# A nanobody against a helical surface of an archaeal DUF3227 protein

A tyrosine, flanked by an aspartate and a lysine, stands out on the largely nonpolar helical surface considered here. It belongs to the target, a DUF3227 domain-containing protein from a Candidatus Bathyarchaeota archaeon, and the binder is a nanobody of 119 residues. All structures and effects on binding are computed rather than measured, and may be mistaken.

Target sequence: MDEFERLLLKTIDETLRYTFGDVTTQAIYDYLEKKSCPISEIPRKLNTFSIELRMILGTGRRQILGSAAILEKTILKKLCLKLGIEFNEKGPVVFSDYIKKLREVYNHGKVRKF

Starting nanobody: QVQLVESGGGLVQAGGSLRLSCAASGSISDNNIVGWYRQAPGKQRELVATILPVGYTGYADSVKGRFTISRDNAKNTVYLQMNSLKPEDTAVYYCRHQLLGGGGLIDYWGQGTQVTVSS

Folding the sequences together gives this model.
Amino acid sequence: MDEFERLLLKTIDETLRYTFGDVTTQAIYDYLEKKSCPISEIPRKLNTFSIELRMILGTGRRQILGSAAILEKTILKKLCLKLGIEFNEKGPVVFSDYIKKLREVYNHGKVRKF
Amino acid sequence: QVQLVESGGGLVQAGGSLRLSCAASGSISDNNIVGWYRQAPGKQRELVATILPVGYTGYADSVKGRFTISRDNAKNTVYLQMNSLKPEDTAVYYCRHQLLGGGGLIDYWGQGTQVTVSS
């Protein structure tokens, strides 16, 4: 697991625990493991993670944004803050696409200097 | 706009059982996370059981194997079956419904029901 993936996983874990507490977060992780998305695989299975979050938290109904989308946006904003990157409201809509973009930016900055 | 009413608390001897109910009134989504919390005198409120919309459950270590959370969506009711009760389970028990909405997390809490376990 590389440095970017560790930061992403830490950001996901912190966001879930802050939002739901430890017991509920563990129930979410147990569910994800049953869907072949254990904690260690989340950075490499972001589409599965996003799909299963929508199964857990709902996709949104009657003009209400789904809870999964709100949680993903929170994760992205926190990750941007940790990376020193301004969150772009016009960036990729799909969670995994946004993470891919952030990884590219991170890798280019790593090549230049840390 | 949503009211949660807990019931089923009371006095019970150690080793006994109780079943708590959390009935929701008003418009509430079936896609919310529901948890049972408890607060003993002088202690912080703690989450003891949770149920996800997909039916997966989680439990605090102190209650695993003794407590079971379940949901009946037709009745808008969540239950906590408490078996093998101990004096340390004595607390006010609260249900909580969590829903992430347009602007953030929306929480609904009940007023609580007292559970007292005598030795």

Residues are numbered sequentially along each chain, without an antibody numbering scheme. Mutations are always in the nanobody, and each step is compared with the parent sequence, the best design up to that point.

## CDR2 and its neighboring loops

The first step changes V to W at position 54 and Y to Q at position 59. In CDR2, V54 rests against target Y31, M55 and I56, while Y59 only grazes target V23. Predicted affinity is lower. The variant cannot be placed reliably on the target; tryptophan may be too bulky here, although the two mutations are not separated.

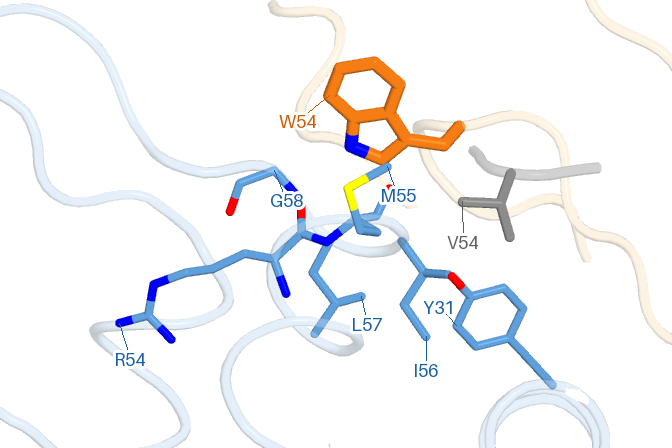
V to W at position 54 near target Y31, M55 and I56, with the old side chain gray, the new one orange and target residues blue. These views use one predicted model apiece and draw its polar contacts as dashes; only those that persist from model to model count as bonds in the text.

Step 2 combines V to F at position 54 with Q to D at position 98, in CDR3, where the glutamine hydrogen-bonds to the backbone of target T19. The pair is predicted to be neutral. F54 keeps only the valine's contact with target M55, D98 lies against target F20, and nanobody I33 reaches target I56. Gains and losses may cancel.

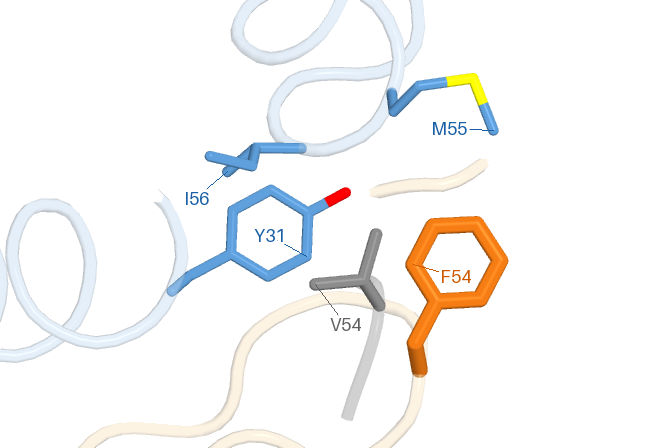
V to F at position 54, beside target Y31, M55 and I56.

Step 3 makes two CDR3 mutations, L to V at position 100 and L to Y at position 105. L100 meets target S67 and hydrogen-bonds to it through its backbone, whereas L105 scarcely reaches target T19. Predicted affinity is essentially unchanged. V100 keeps the bond, which needs no particular side chain, and also touches target F20 and I70. Y105 settles against target T19, but the added contacts bring no evident advantage.

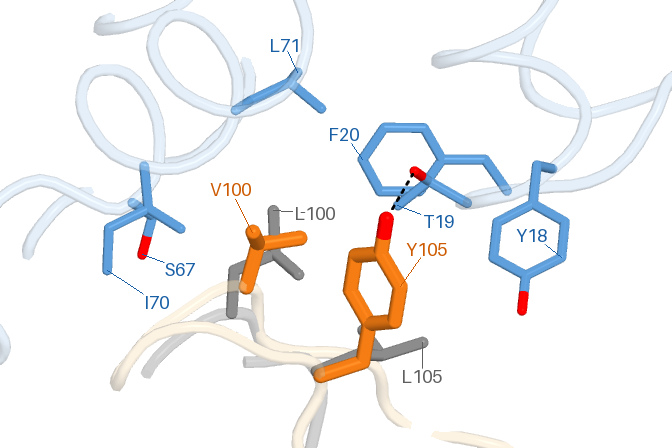
L to V at position 100 and L to Y at position 105, with target T19, F20, S67 and I70.

Step 4 changes I to S at position 33 and L to W at position 52. I33, in CDR1, covers target F20, T24 and L57, and L52 covers target A27, I28 and I56. This combination is expected to reduce affinity greatly, and no dependable binding geometry emerges. Serine probably leaves greasy surface uncovered while tryptophan crowds its neighbors, and either could suffice.

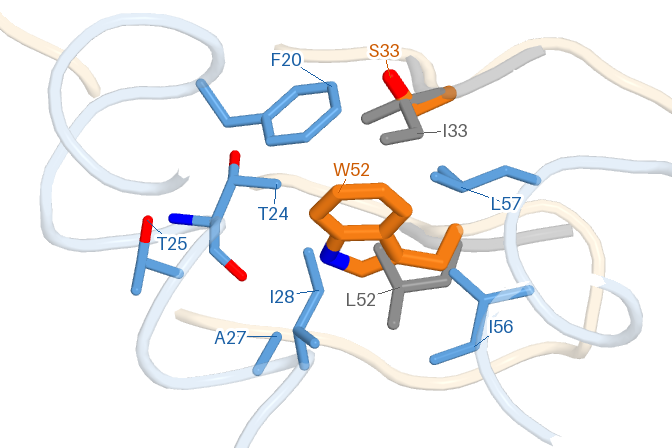
I to S at position 33 and L to W at position 52, overlaid on the parent's pose, with target F20, T24, I28 and I56.

Step 5 changes Y to V at position 59, at the margin of target V23. The mutation is predicted to be neutral. Valine makes the same faint contact, suggesting that the ring contributes little.

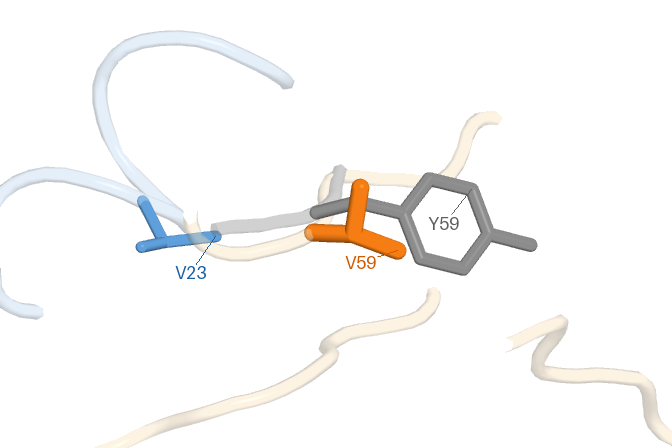
Y to V at position 59, next to target V23.

## The target surface around I56 and S67

Step 6 changes P to A at position 53 and L to Y at position 100. The proline sits against target I56 and the leucine against target S67. Predicted affinity is much higher, and this variant becomes the parent sequence. A53 touches target L57 and forms a backbone-to-backbone hydrogen bond with target I56, while Y100 stays against target S67. Alanine has the backbone NH that proline lacks, a plausible source of the gain, though this step cannot apportion credit.

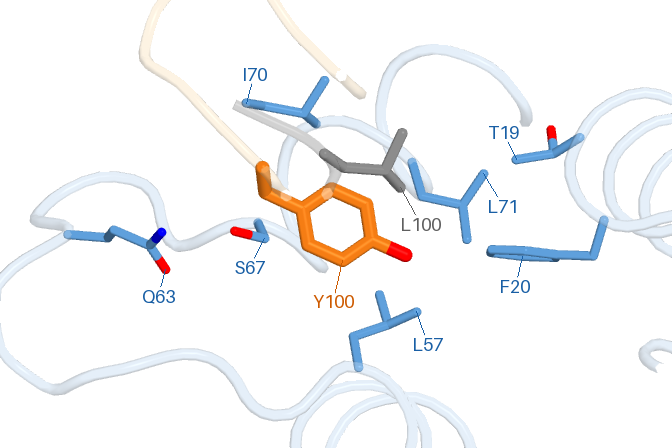
L to Y at position 100, with target T19, F20, S67, I70 and L71.

In step 7, N to V at position 32 accompanies Y to R at position 56. N32 brushes target L57, and Y56 lies along target D30 and Y31. The pair is predicted to be strongly deleterious. V32 remains peripheral, and new hydrogen bonds link nanobody N31 to the target T59 backbone and the Y100 backbone to target S67. R56 touches target A27, D30 and Y31 and forms a salt bridge with D30, but also approaches the positive target K34. Repulsion and loss of the ring may outweigh these gains.

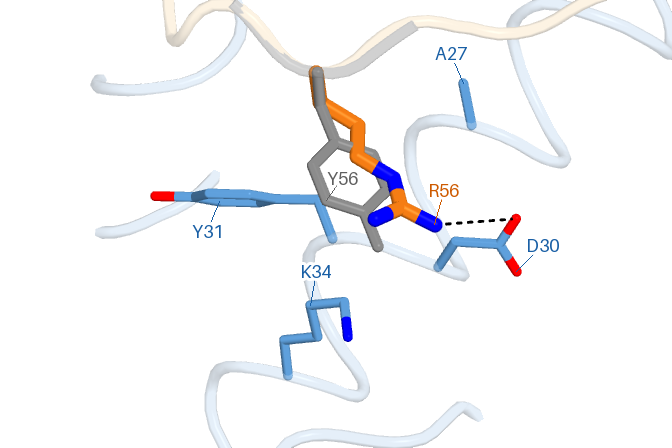
Y to R at position 56, among target A27, D30, Y31 and K34.

Step 8 changes I to L at position 33, which contacts target F20 and T24, and G to V at position 104, which skims target I70. Predicted affinity is much lower. L33 keeps the same partners and V104 makes no stable contact, so the contacts do not explain the drop. Isoleucine's shape or glycine's flexibility could matter.

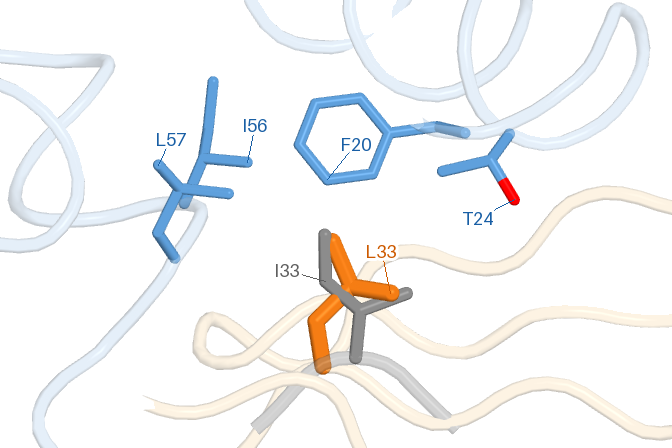
I to L at position 33, with target F20, T24, I56 and L57.

## The CDR1 and CDR3 margins

Step 9 changes N to Y at position 32, where the asparagine only just reaches target L57. The mutation is expected to enhance affinity and is carried forward. Y32 lies against target G60, whose lack of a side chain may let the ring approach closely. Hydrogen bonds also appear between nanobody S27 and target R62, and between the Y100 backbone and target S67, so the benefit may be partly indirect.

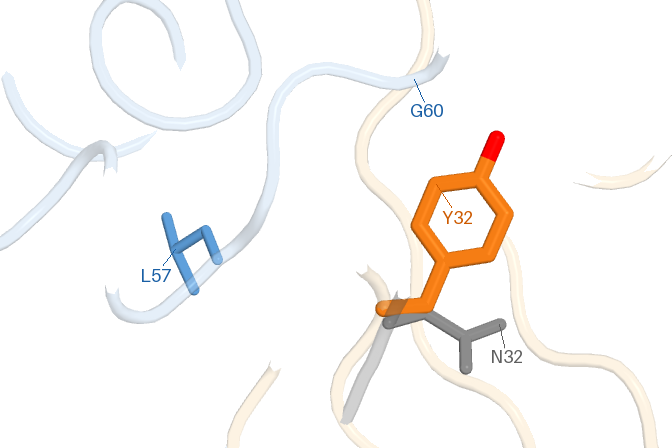
N to Y at position 32, near target L57 and G60.

Step 10 changes G to D at position 103 and I to P at position 106, neither of which holds a steady contact with the target. Together they are predicted to be beneficial, and both join the parent sequence. The new residues also stay clear of the target, and the bond from nanobody S27 to target R62 is lost. Contacts offer no explanation, although a stiffer CDR3 is conceivable.

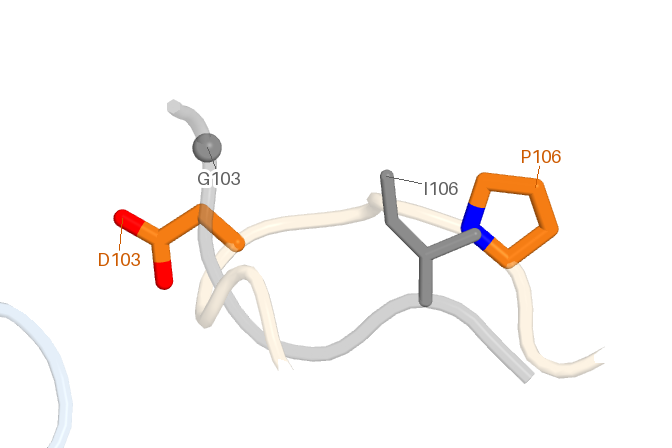
G to D at position 103 and I to P at position 106, with no target residue near enough to draw.

## The hydrophobic center beneath CDR2

Step 11 changes V to L at position 54 and Y to L at position 100. In this parent, V54 touches target Y31 and M55 and shares a backbone hydrogen bond with M55. Y100 spans target T19, S67, I70 and L71, with a hydrogen bond to T74 and one from its backbone to S67. Predicted affinity is far lower. L100 touches target T19, F20 and S67 and keeps only its backbone bond. L54 loses the bond to M55, nanobody T50 leaves target V23, and Y56 slips from target A27 and D30 toward I56. CDR2 seems to be unseated, though either mutation could be responsible.

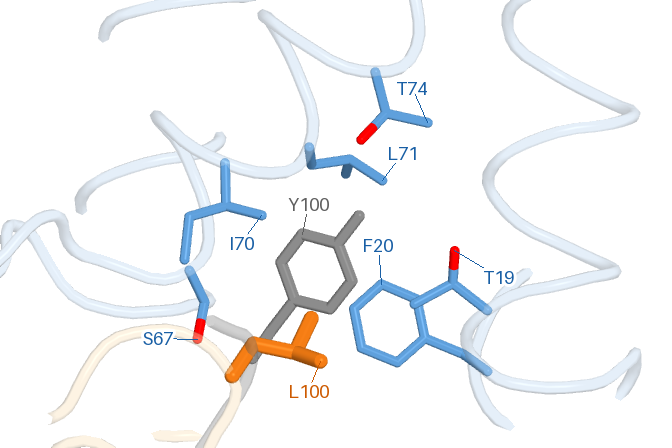
Y to L at position 100, with target T19, F20, S67, I70, L71 and T74.

Step 12 changes L to T at position 52, which bridges target I28 and I56. This alone is expected to reduce affinity sharply. T52 reaches only I56. Although V54 gains contact with target I56, it loses its backbone bond to target M55, and A53 parts from target L57. The shorter, more polar side chain apparently underfills a hydrophobic space that positions the loop.

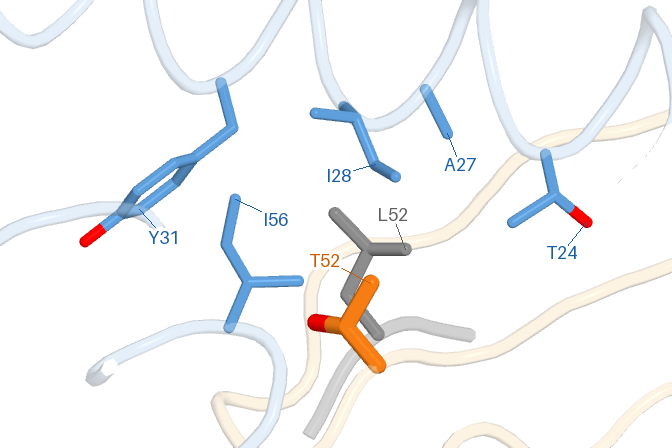
L to T at position 52, with target A27, I28 and I56.

Step 13 changes L to Y at position 52 and V to F at position 54, replacing the residues that meet target I28 and I56, and target Y31 and M55. The result is predicted to be highly deleterious. The nanobody adopts a different pose, with Y52 against target I51 and R54, and F54 against target R54 and M55. Since F54 is tolerated in step 2, albeit in another background, the ring at position 52 is the likelier cause.

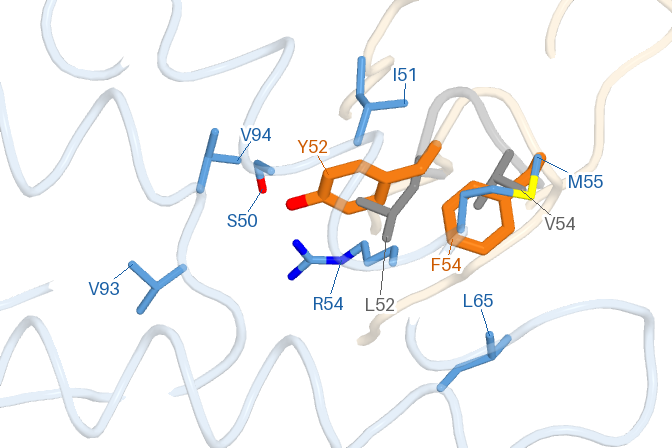
L to Y at position 52 and V to F at position 54, with the parent overlaid on the variant's pose, near target I51, R54 and M55.

Step 14 pairs L to V at position 52, between target I28 and I56, with Y to W at position 59, on the fringe of target V23. Predicted affinity is again much lower. W59 stays marginal, but the pose shifts and V52 meets target A27 and I28. A53 moves to target Y31, giving up target L57 and the backbone bond to I56, and T50 leaves target V23. Valine is probably too short, implying that hydrophobicity alone is insufficient at position 52.

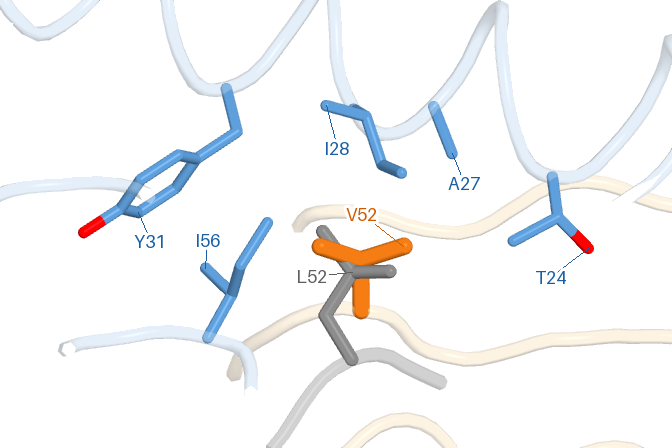
L to V at position 52, with target A27, I28, Y31 and I56.

## CDR2 along target Y31 and M55

Step 15 changes Y to P at position 56, whose ring extends across target A27, D30, Y31 and K34. The mutation is expected to reduce affinity substantially. Proline retains only Y31, the pose shifts, and both the T50 contact with target V23 and the V54 bond to target M55 disappear. Lost coverage and a constrained backbone probably both contribute.

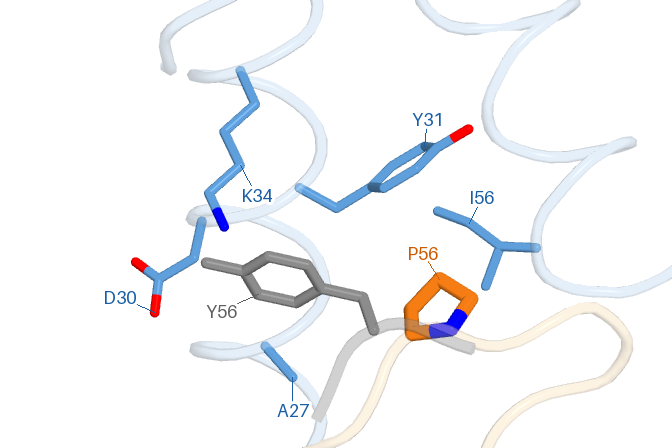
Y to P at position 56, with target A27, D30, Y31 and K34.

Step 16 changes T to L at position 50 and V to W at position 54. T50 touches target V23 and T24 and hydrogen-bonds to the latter, while V54 sits against target Y31 and M55. Predicted affinity is far lower, with no trustworthy pose. Leucine cannot form the threonine's side-chain bond, but W54 also accompanies an uncertain pose in step 1, so the share due to position 50 is unknown.

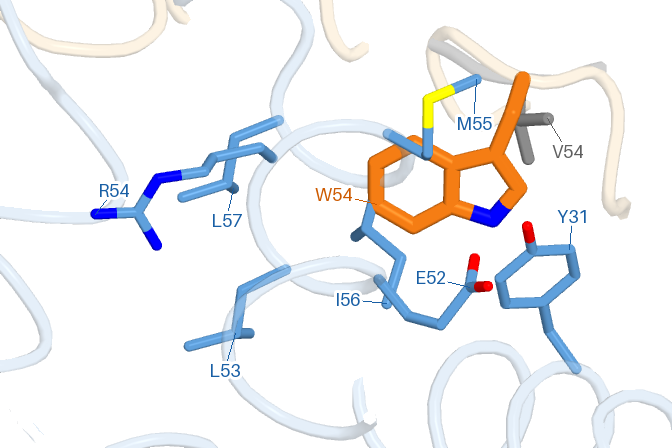
V to W at position 54, overlaid on the parent's pose, with target Y31, M55, I56 and L57.

Step 17 changes A to P at position 53, restoring the starting residue where alanine touches target L57 and bonds to the target I56 backbone. The reversal is predicted to be strongly deleterious. P53 rests against I56 without that bond, V54 loses its own bond to target M55, and Y56 leaves target A27. New contacts of L52 with target A27 and Y100 with target F20 do not compensate. This single mutation supports backbone pairing as a major source of the gain in step 6.

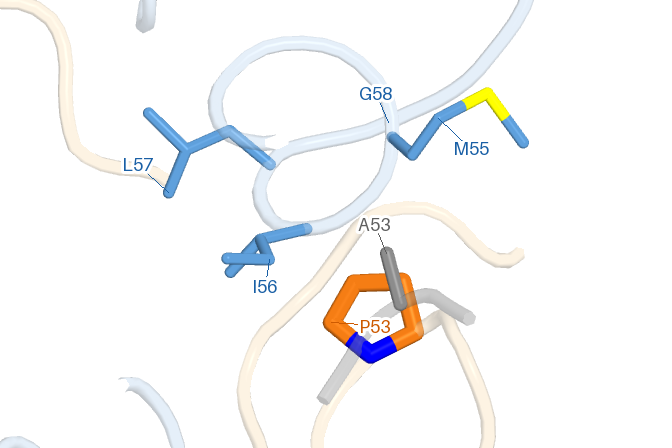
A to P at position 53, alongside target M55, I56, L57 and G58.

Step 18 changes S to W at position 29, which has no lasting target contact, and Y to L at position 56, which spans target A27, D30, Y31 and K34. The pair is expected to reduce affinity greatly. W29 merely grazes target Q63, and L56 meets target Y31 and I56 in a shifted pose. L52 gains target T24 and Y100 gains target F20, but I33, T50 and V54 lose target T24, V23 and Y31, respectively. Leucine, like arginine and proline, seems a poor substitute for a broad ring.

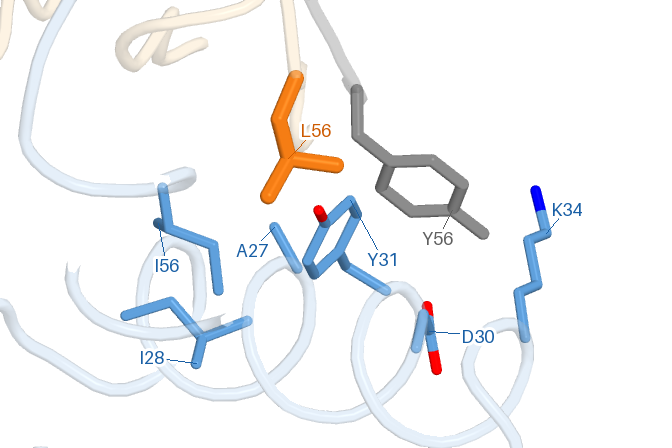
Y to L at position 56, with target A27, D30, Y31, K34 and I56.

## Contacts on either side of CDR2

Step 19 changes Y to N at position 32 and Y to L at position 100. Y32 by now only brushes target L57, while Y100 covers target T19, S67, I70 and L71 and bonds to T74. Predicted affinity is about the same, and the parent is retained. N32 is equally marginal, and L100 keeps the tyrosine's contacts apart from the T74 bond. Neither tyrosine appears essential in this background, despite the gain in step 9, which points to L54 as the main liability in step 11.

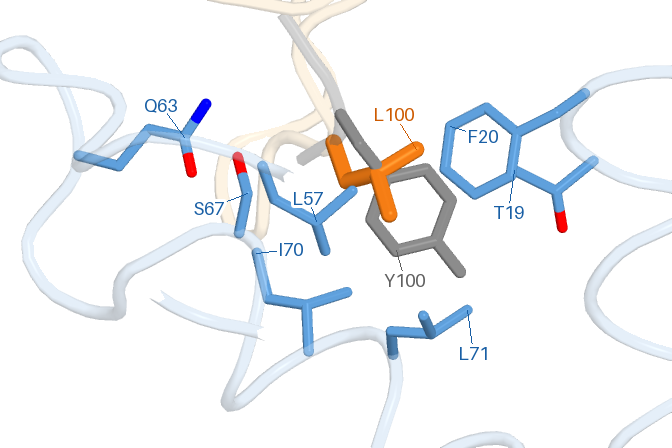
Y to L at position 100, with target T19, S67, I70 and L71.

## The interface as a whole

The best design is the one from step 10, carrying Y32, A53, Y100, D103 and P106. Its predicted affinity is much higher than that of the starting nanobody, and its interface is modelled with confidence.

Final nanobody: QVQLVESGGGLVQAGGSLRLSCAASGSISDNYIVGWYRQAPGKQRELVATILAVGYTGYADSVKGRFTISRDNAKNTVYLQMNSLKPEDTAVYYCRHQLYGGDGLPDYWGQGTQVTVSS

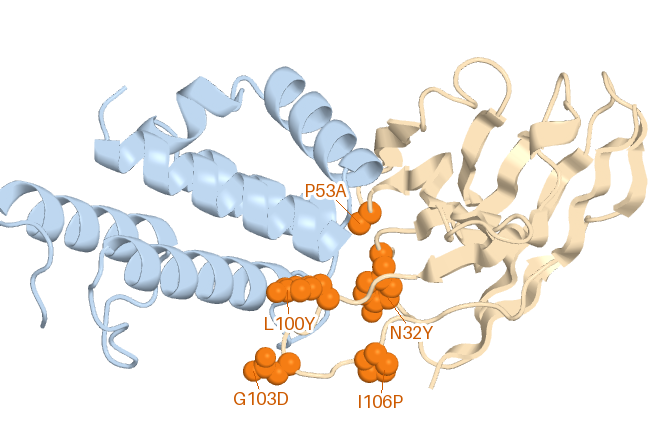
The final complex, with the target pale blue, the nanobody pale orange and side chains that differ from the start as orange spheres.

The predictions favor an interface carried by CDR2. They call for leucine at position 52 between target I28 and I56, alanine at 53 with its backbone free to bond to target I56, compact valine at 54 pairing with target M55, and tyrosine at 56 across target A27, D30, Y31 and K34. I33 over target F20 and L57, and T50 bonded to target T24, are best retained, although neither is tested alone.

Position 100 accepts tyrosine, leucine or valine with a backbone bond to target S67, and position 59 tolerates a smaller residue. D103 and P106 are favored as a pair, without direct contact. The predictions argue against proline at 53 or 56, shorter or aromatic residues at 52, and probably tryptophan or leucine at 54 and a positive charge beside target K34.